Nanobody variants against a PSMD12/CSN4-like protein

The target was a PSMD12/CSN4-like N-terminal domain-containing protein: MAGRSGRMGDQKDVLIEPIKAGPRTDQELMAHMAAQVGDGRLFKMDVDYTSQVDEAIPKANAIAAKGDVAAALDSLTNLEKLTRLGSDMKSNTRIVQHMVKLCFDGKKWDLLNDTILTLSKKRLIIKVAIAKMVRDACEMVEKMPNEETKMKLVDTLRTVTAGKASIH

The starting nanobody, numbered sequentially along its chain, was: QVQLVESGGGLVQPGGSLRLSCAASGFEFKLYPMSWVRQAPGEGFEWVSSINPNGRTRDGDSAKGRFTTSRDDAKNTLYLQMSNLQPEDTGVYYCATETYDKYDEPSLSWGQGTQVTVSS

In silico complex, binder last:
Amino acid sequence: MAGRSGRMGDQKDVLIEPIKAGPRTDQELMAHMAAQVGDGRLFKMDVDYTSQVDEAIPKANAIAAKGDVAAALDSLTNLEKLTRLGSDMKSNTRIVQHMVKLCFDGKKWDLLNDTILTLSKKRLIIKVAIAKMVRDACEMVEKMPNEETKMKLVDTLRTVTAGKASIH
Amino acid sequence: QVQLVESGGGLVQPGGSLRLSCAASGFEFKLYPMSWVRQAPGEGFEWVSSINPNGRTRDGDSAKGRFTTSRDDAKNTLYLQMSNLQPEDTGVYYCATETYDKYDEPSLSWGQGTQVTVSS
């Protein structure tokens, strides 16, 4: 609420309210801001989540140690998304690899396969992160407890690598 | 719900200084890049500066050398320290962030703005 002044010759205490409902549409503002940044990317420059990932991994480990691997993955989901959408390749790779490791260490085989598939289908995936995830999962195949879990992981990896010749 | 509330604007003489604040809530502030944007009367919007989660900044042409953007993640607050203000800096200053919905579609959020007026 702006103030008020009734005196002549000075500015009124009442400030003109800012443009209500904010600026123009989100699309118009995003286009304008992207033009000012100069490369069409908004809010992506200099994103470095290293310290946030350093903090999040031990917390996820503690949750998994209590037996709740799904909750441990949930604790990393927002940071995985932000590192991926912000193009922080190093941090996203760390999170992606750790999510798969949590499933494997917890012997949550269905969750392992679901996590690999889900991460590979996200928008704006970071190819190096997915490639390293696939490499790690390939090493896990021979460590599966039986032929059924082994073949399911192989099928998952075949699905993820279909049409992605650069992952091997 | 994302909420951004700007404050600290006012009337200042040319050459003066102001410190703007943006109180943020409804999202995990420390993980999001934040920006300052301004609009002069009758003009379009101008990007002023951005700051990422690690504290590094990018400044628009109007801000270089005069404005310092900082953040306090413990208080969920974004700051703009403005110095050597000129009449051309007059306008409404908004803080903004880009969040994402469950489909990873971007959504820009910004506050009501705070008025900065630089005049003799």

All structures and effects on binding here are a model's predictions, plausible perhaps, but never measured.

The binder with P33I+D104N was predicted to underperform the starting design, which remained the template, the best design so far. In CDR1, P33 had rested on target F43, while D104 in CDR3 had formed salt bridges with target K81 and R84. Asparagine gives up that charge, but the model could not place the variant reliably, so the cause stayed unclear.

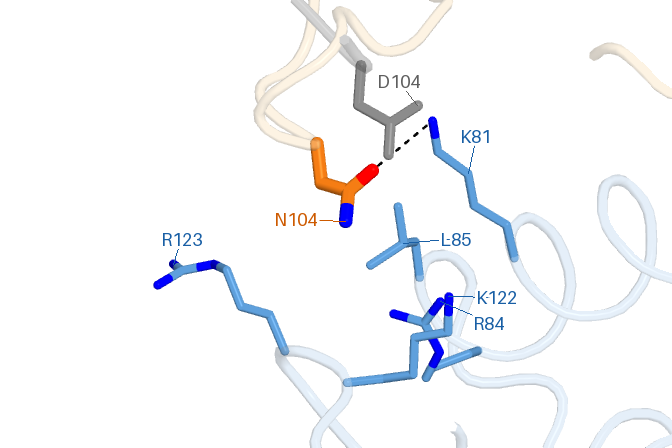
D104N near target K81, R84 and L85, with the old side chain gray, the new one orange and target residues blue. Dashes in these pictures mark polar contacts in a single prediction; the text counts only contacts that most of the models share.

P33I+D104Q came out as probably far tighter than the template. I33 kept target F43 and also reached M45 and V47, while Q104 hydrogen-bonded to target R84 in a shifted pose. Isoleucine plausibly covered this hydrophobic loop better than proline. Yet the previous variant had I33 too, so the choice of glutamine over asparagine mattered, perhaps because a neutral side chain needed more reach. This became the template.

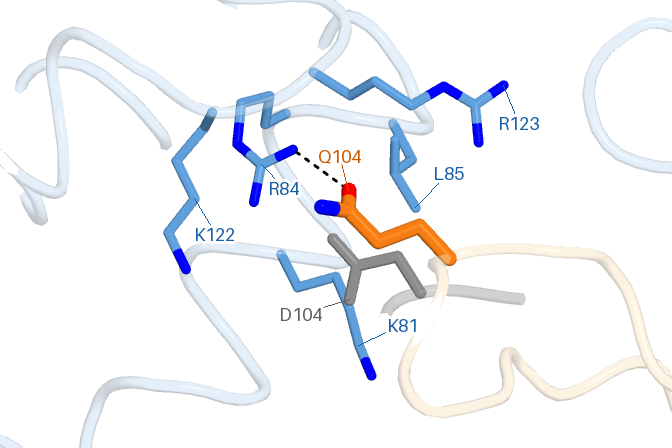
D104Q beside target K81, R84 and L85.

For E98V+L108P, predicted binding deteriorated sharply. Both original CDR3 residues had touched target F43. Afterward, V98 met target L42 and P108 lay against target M30 and M33, and CDR2 lost hydrogen bonds to the target backbone. Pulling away from F43 may have unsettled the grip on the whole loop.

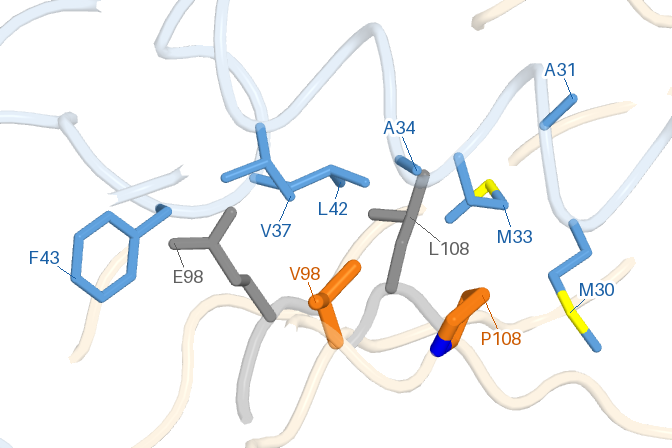
E98V+L108P with target M30, M33, L42 and F43.

In silico, the affinity of Y32L+Y100V declined relative to the template. In CDR1, Y32 had hydrogen-bonded to target N78 and leaned on L82, whereas leucine, with no hydroxyl, only grazed L82. In CDR3, V100 kept target K81 and L82 but lost L85. The smaller side chains apparently covered this helix less well.

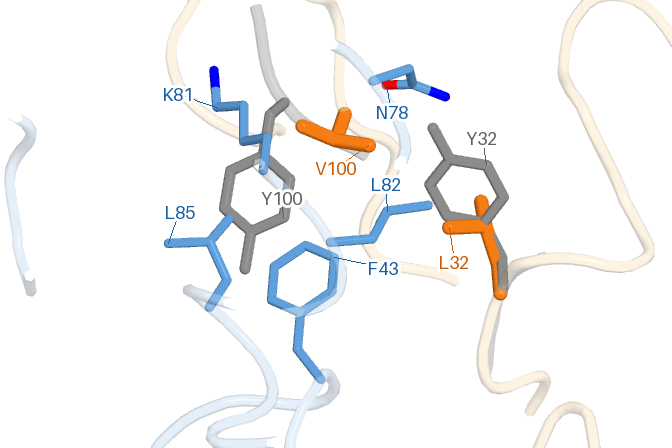
Y32L+Y100V near target N78, K81, L82 and L85, with the old binder laid onto the new pose.

The model said S50T+I51T greatly weakened the interface. In CDR2, S50 had hydrogen-bonded to the backbone of target L42, and I51 had only brushed target M45. Threonine's extra methyl might have crowded that bond, but no dependable pose emerged to show it.

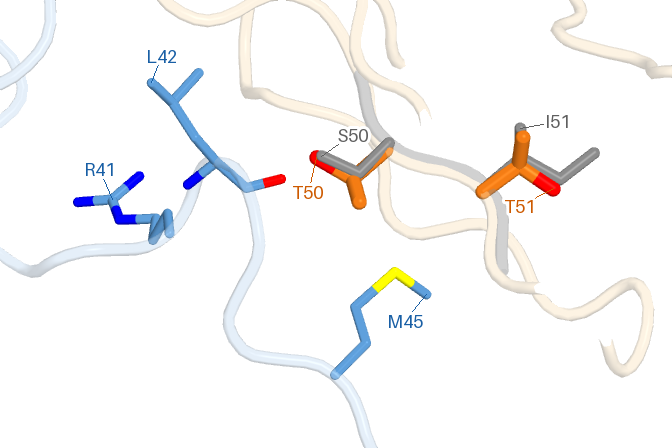
S50T+I51T laid onto the earlier design's pose, near target R41, L42 and M45.

The binder with E98I+E105Y was expected to fall far short of the template. In CDR3, E98 had lain against target F43, and E105 had paired with target R123. Tyrosine cannot make that salt bridge, though with the variant's placement uncertain, either replacement could have been responsible.

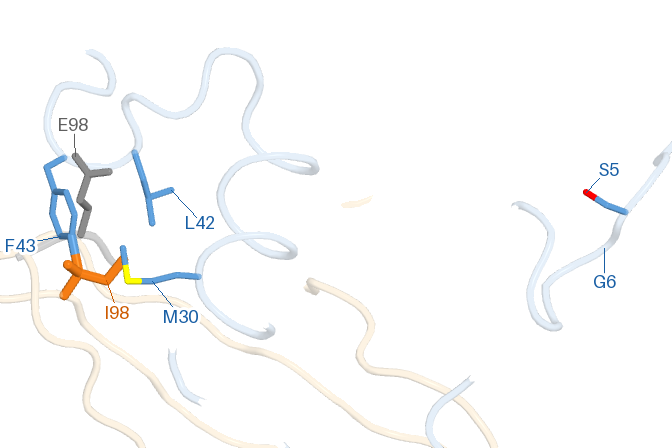
E98I near target M30, L42 and F43.

N52L+P53N was flagged as probably much looser. In CDR2, N52 had touched target M45 and hydrogen-bonded to the backbone of D46, while P53 had sat on target V47. The variant found no convincing pose. Losing proline's rigidity or the polar group at position 52 may have disturbed this turn.

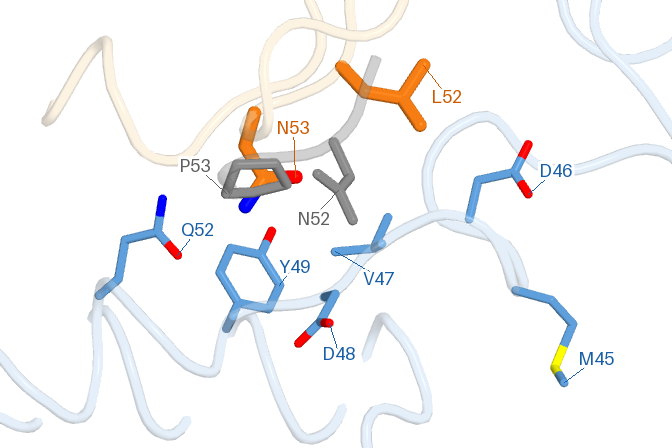
N52L+P53N beside target M45, D46 and V47.

With N52D+L108I, predicted binding improved. D52 stayed on target M45 but lost the bond to D46, and I108 touched target M30 and F43 just as leucine had. As the pose shifted, binder N54 gained a hydrogen bond to target Q52. That indirect gain may have helped, since the replaced residues' own contacts offered no explanation. Both replacements entered the template.

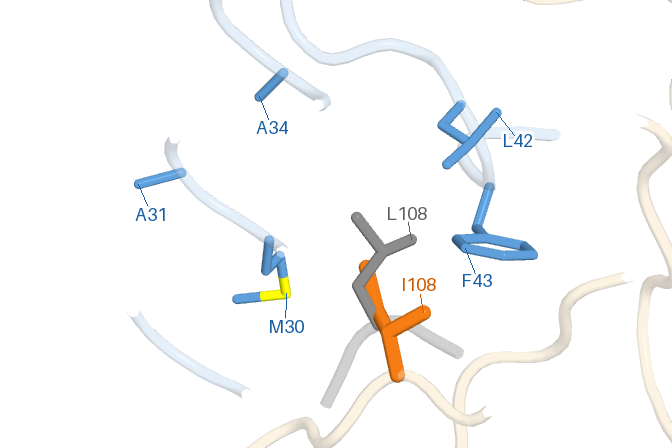
L108I near target M30, L42 and F43.

The computed affinity of S35D+R58S fell steeply. S35 in CDR1 had hydrogen-bonded to the backbone of target L42 while nestled against L42 and F43. R58 in CDR2 had bonded to the backbone of target K44 and touched M45. No reliable pose remained, and a charge at the hydrophobic contact of position 35 was one plausible cause.

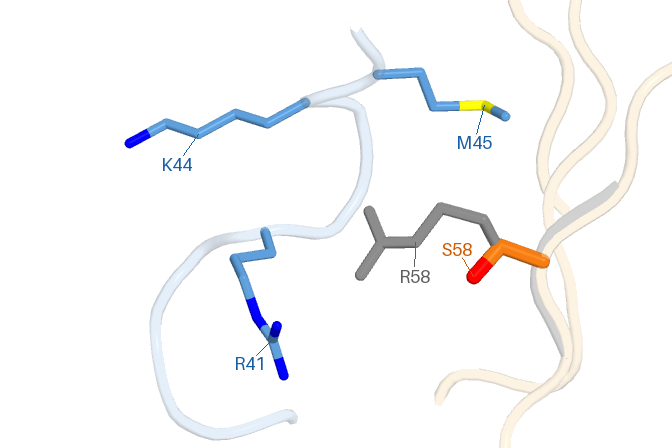
R58S laid onto the earlier design's pose, near target R41, K44 and M45.

According to the model, N54Y+E98L weakened the interface severely. N54 in CDR2 had hydrogen-bonded to target Q52 and the backbone of D48, an arrangement a bulky tyrosine would struggle to copy. E98, which had touched target F43, was again exchanged for a hydrophobic residue. The complex was too uncertain to say which mattered.

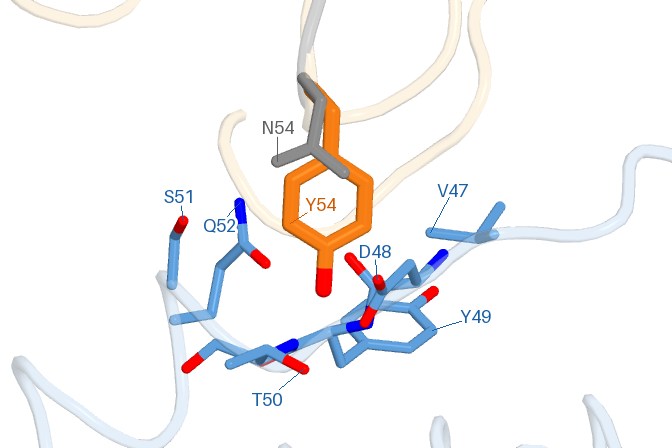
N54Y laid onto the earlier design's pose, near target D48, Y49 and Q52.

The binder with P53L+Y100M was predicted to trail the template by a wide margin. P53 had contacted target V47, and Y100 had covered target L82 and L85. The model could not settle on a pose. Both new residues were hydrophobic, suggesting that shape also mattered at one or both sites.

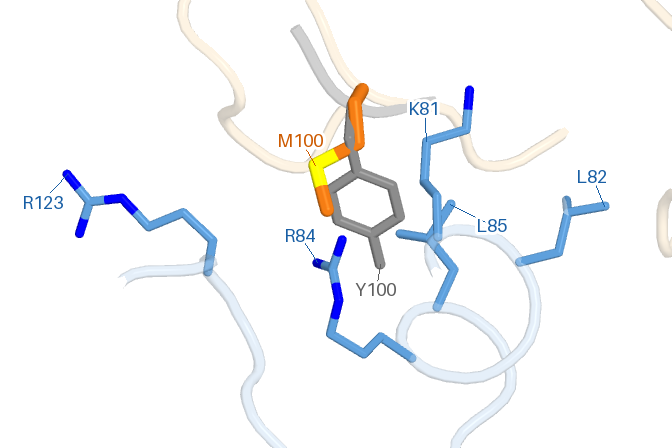
Y100M beside target K81, L82 and L85.

L31M+Y100N registered as probably far looser. In CDR1, M31 preserved leucine's contacts with target Q52, L79 and L82 and its backbone hydrogen bond to target Y49. N100, however, gave up target L82 and L85 and scarcely reached K81. Uncovering those leucines seemed the likelier cause, although binder E28 and S35 also lost hydrogen bonds as the pose moved.

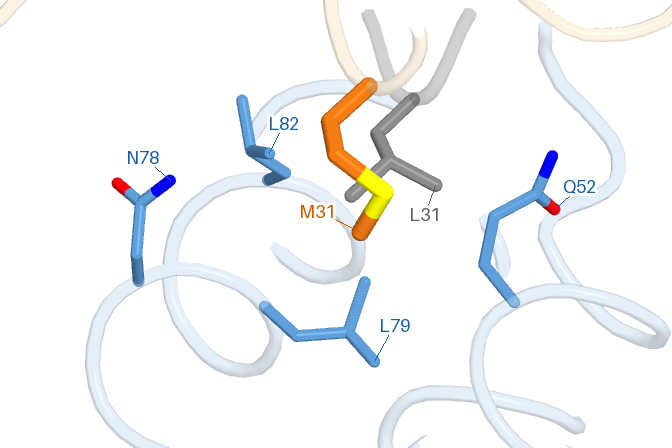
L31M among target Q52, N78, L79 and L82.

For L31V+Y32D, modelled binding deteriorated greatly. The original pair had met at target L82, with L31 also touching target L79 and Y32 bonding to target N78. No trustworthy pose resulted. A shorter side chain next to a new charge presumably suited this hydrophobic patch poorly.

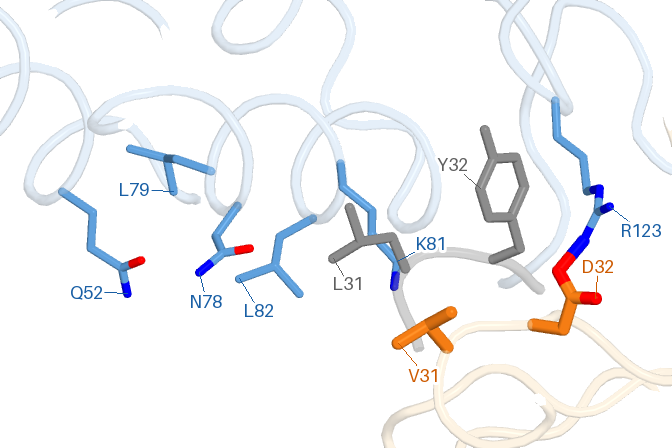
L31V+Y32D near target Q52, N78, L79 and L82.

In silico, S50P+Y100I lost affinity. P50 touched target M45 but, lacking a hydroxyl, dropped serine's bond to the backbone of target L42. I100 touched target K81 and L85 but left L82. Binder L31 and S35 lost hydrogen bonds too, so the cost may have been spread across the shifted interface.

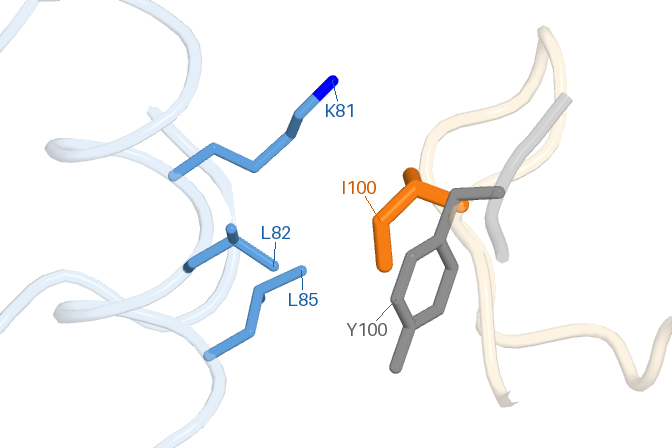
Y100I beside target K81, L82 and L85.

The model said R58E+I108L left the interface about as strong as before. E58 kept target M45 but lost the bond to the backbone of K44, and L108 met target M30 and F43 as isoleucine had. Both replacements seemed tolerated, unless their effects cancelled. The template stayed as it was.

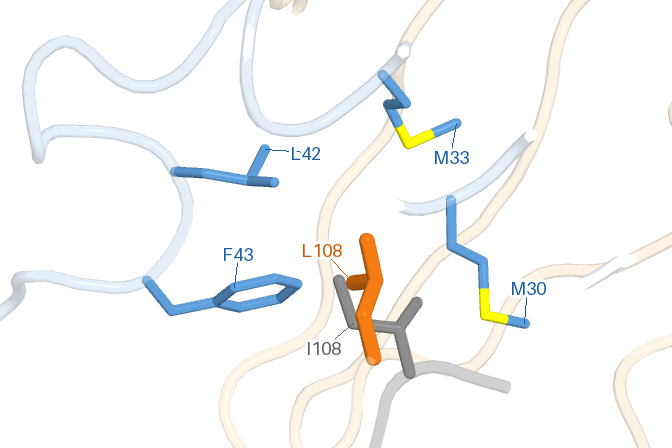
I108L near target M30, M33, L42 and F43.

The binder with R58E+Q104D was predicted to outbind the template. E58 again rested on target M45. D104 kept glutamine's contacts with target R123, restored the salt bridges to K81 and R84 and touched L85, while the backbone of binder D101 bonded to target K81. Charge pairing was the likely gain, though neither replacement was tried alone. Both were kept.

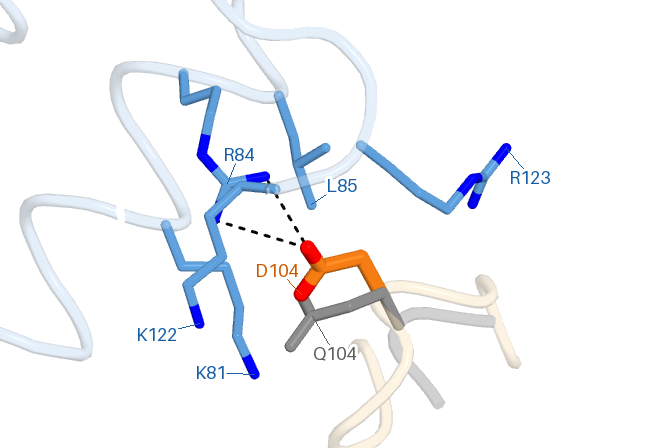
Q104D among target K81, R84, L85 and R123.

That variant was the best overall, predicted to bind far better than the start. It carried P33I+N52D+R58E+L108I, with position 104 back at aspartate: QVQLVESGGGLVQPGGSLRLSCAASGFEFKLYIMSWVRQAPGEGFEWVSSIDPNGRTEDGDSAKGRFTTSRDDAKNTLYLQMSNLQPEDTGVYYCATETYDKYDEPSISWGQGTQVTVSS

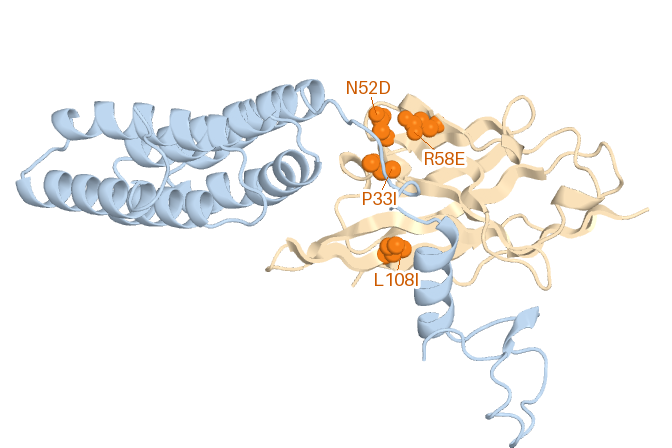
The whole final complex, with the target pale blue, the binder pale orange and side chains that differ from the start as orange spheres.

The predictions favored a binder that held two parts of this target. Along the target loop from L42 to D48, they favored hydrophobic cover from binder I33, P53 and either isoleucine or leucine at 108, alongside the small polar S35, S50 and N54, which bonded to the target backbone. On the target helix from N78 to L85, they favored binder L31, Y32 and Y100 over the leucines, with acidic D104 facing target K81 and R84, and binder E105 facing nearby target R123. Framework residues V37, F45, W47 and W110 added packing but were never varied.

Binder positions 52 and 58 accepted acidic residues. The changes to avoid, each seen only alongside a second replacement, were shrinking the tyrosines at 32 or 100, putting a hydrophobic residue at 98 or a proline at 108, and replacing S35, S50, P53, N54 or E105. Overall, the predictions favored well-fitted hydrophobic contacts, bordered by hydrogen bonds to the target's loop and by acids facing its basic patch.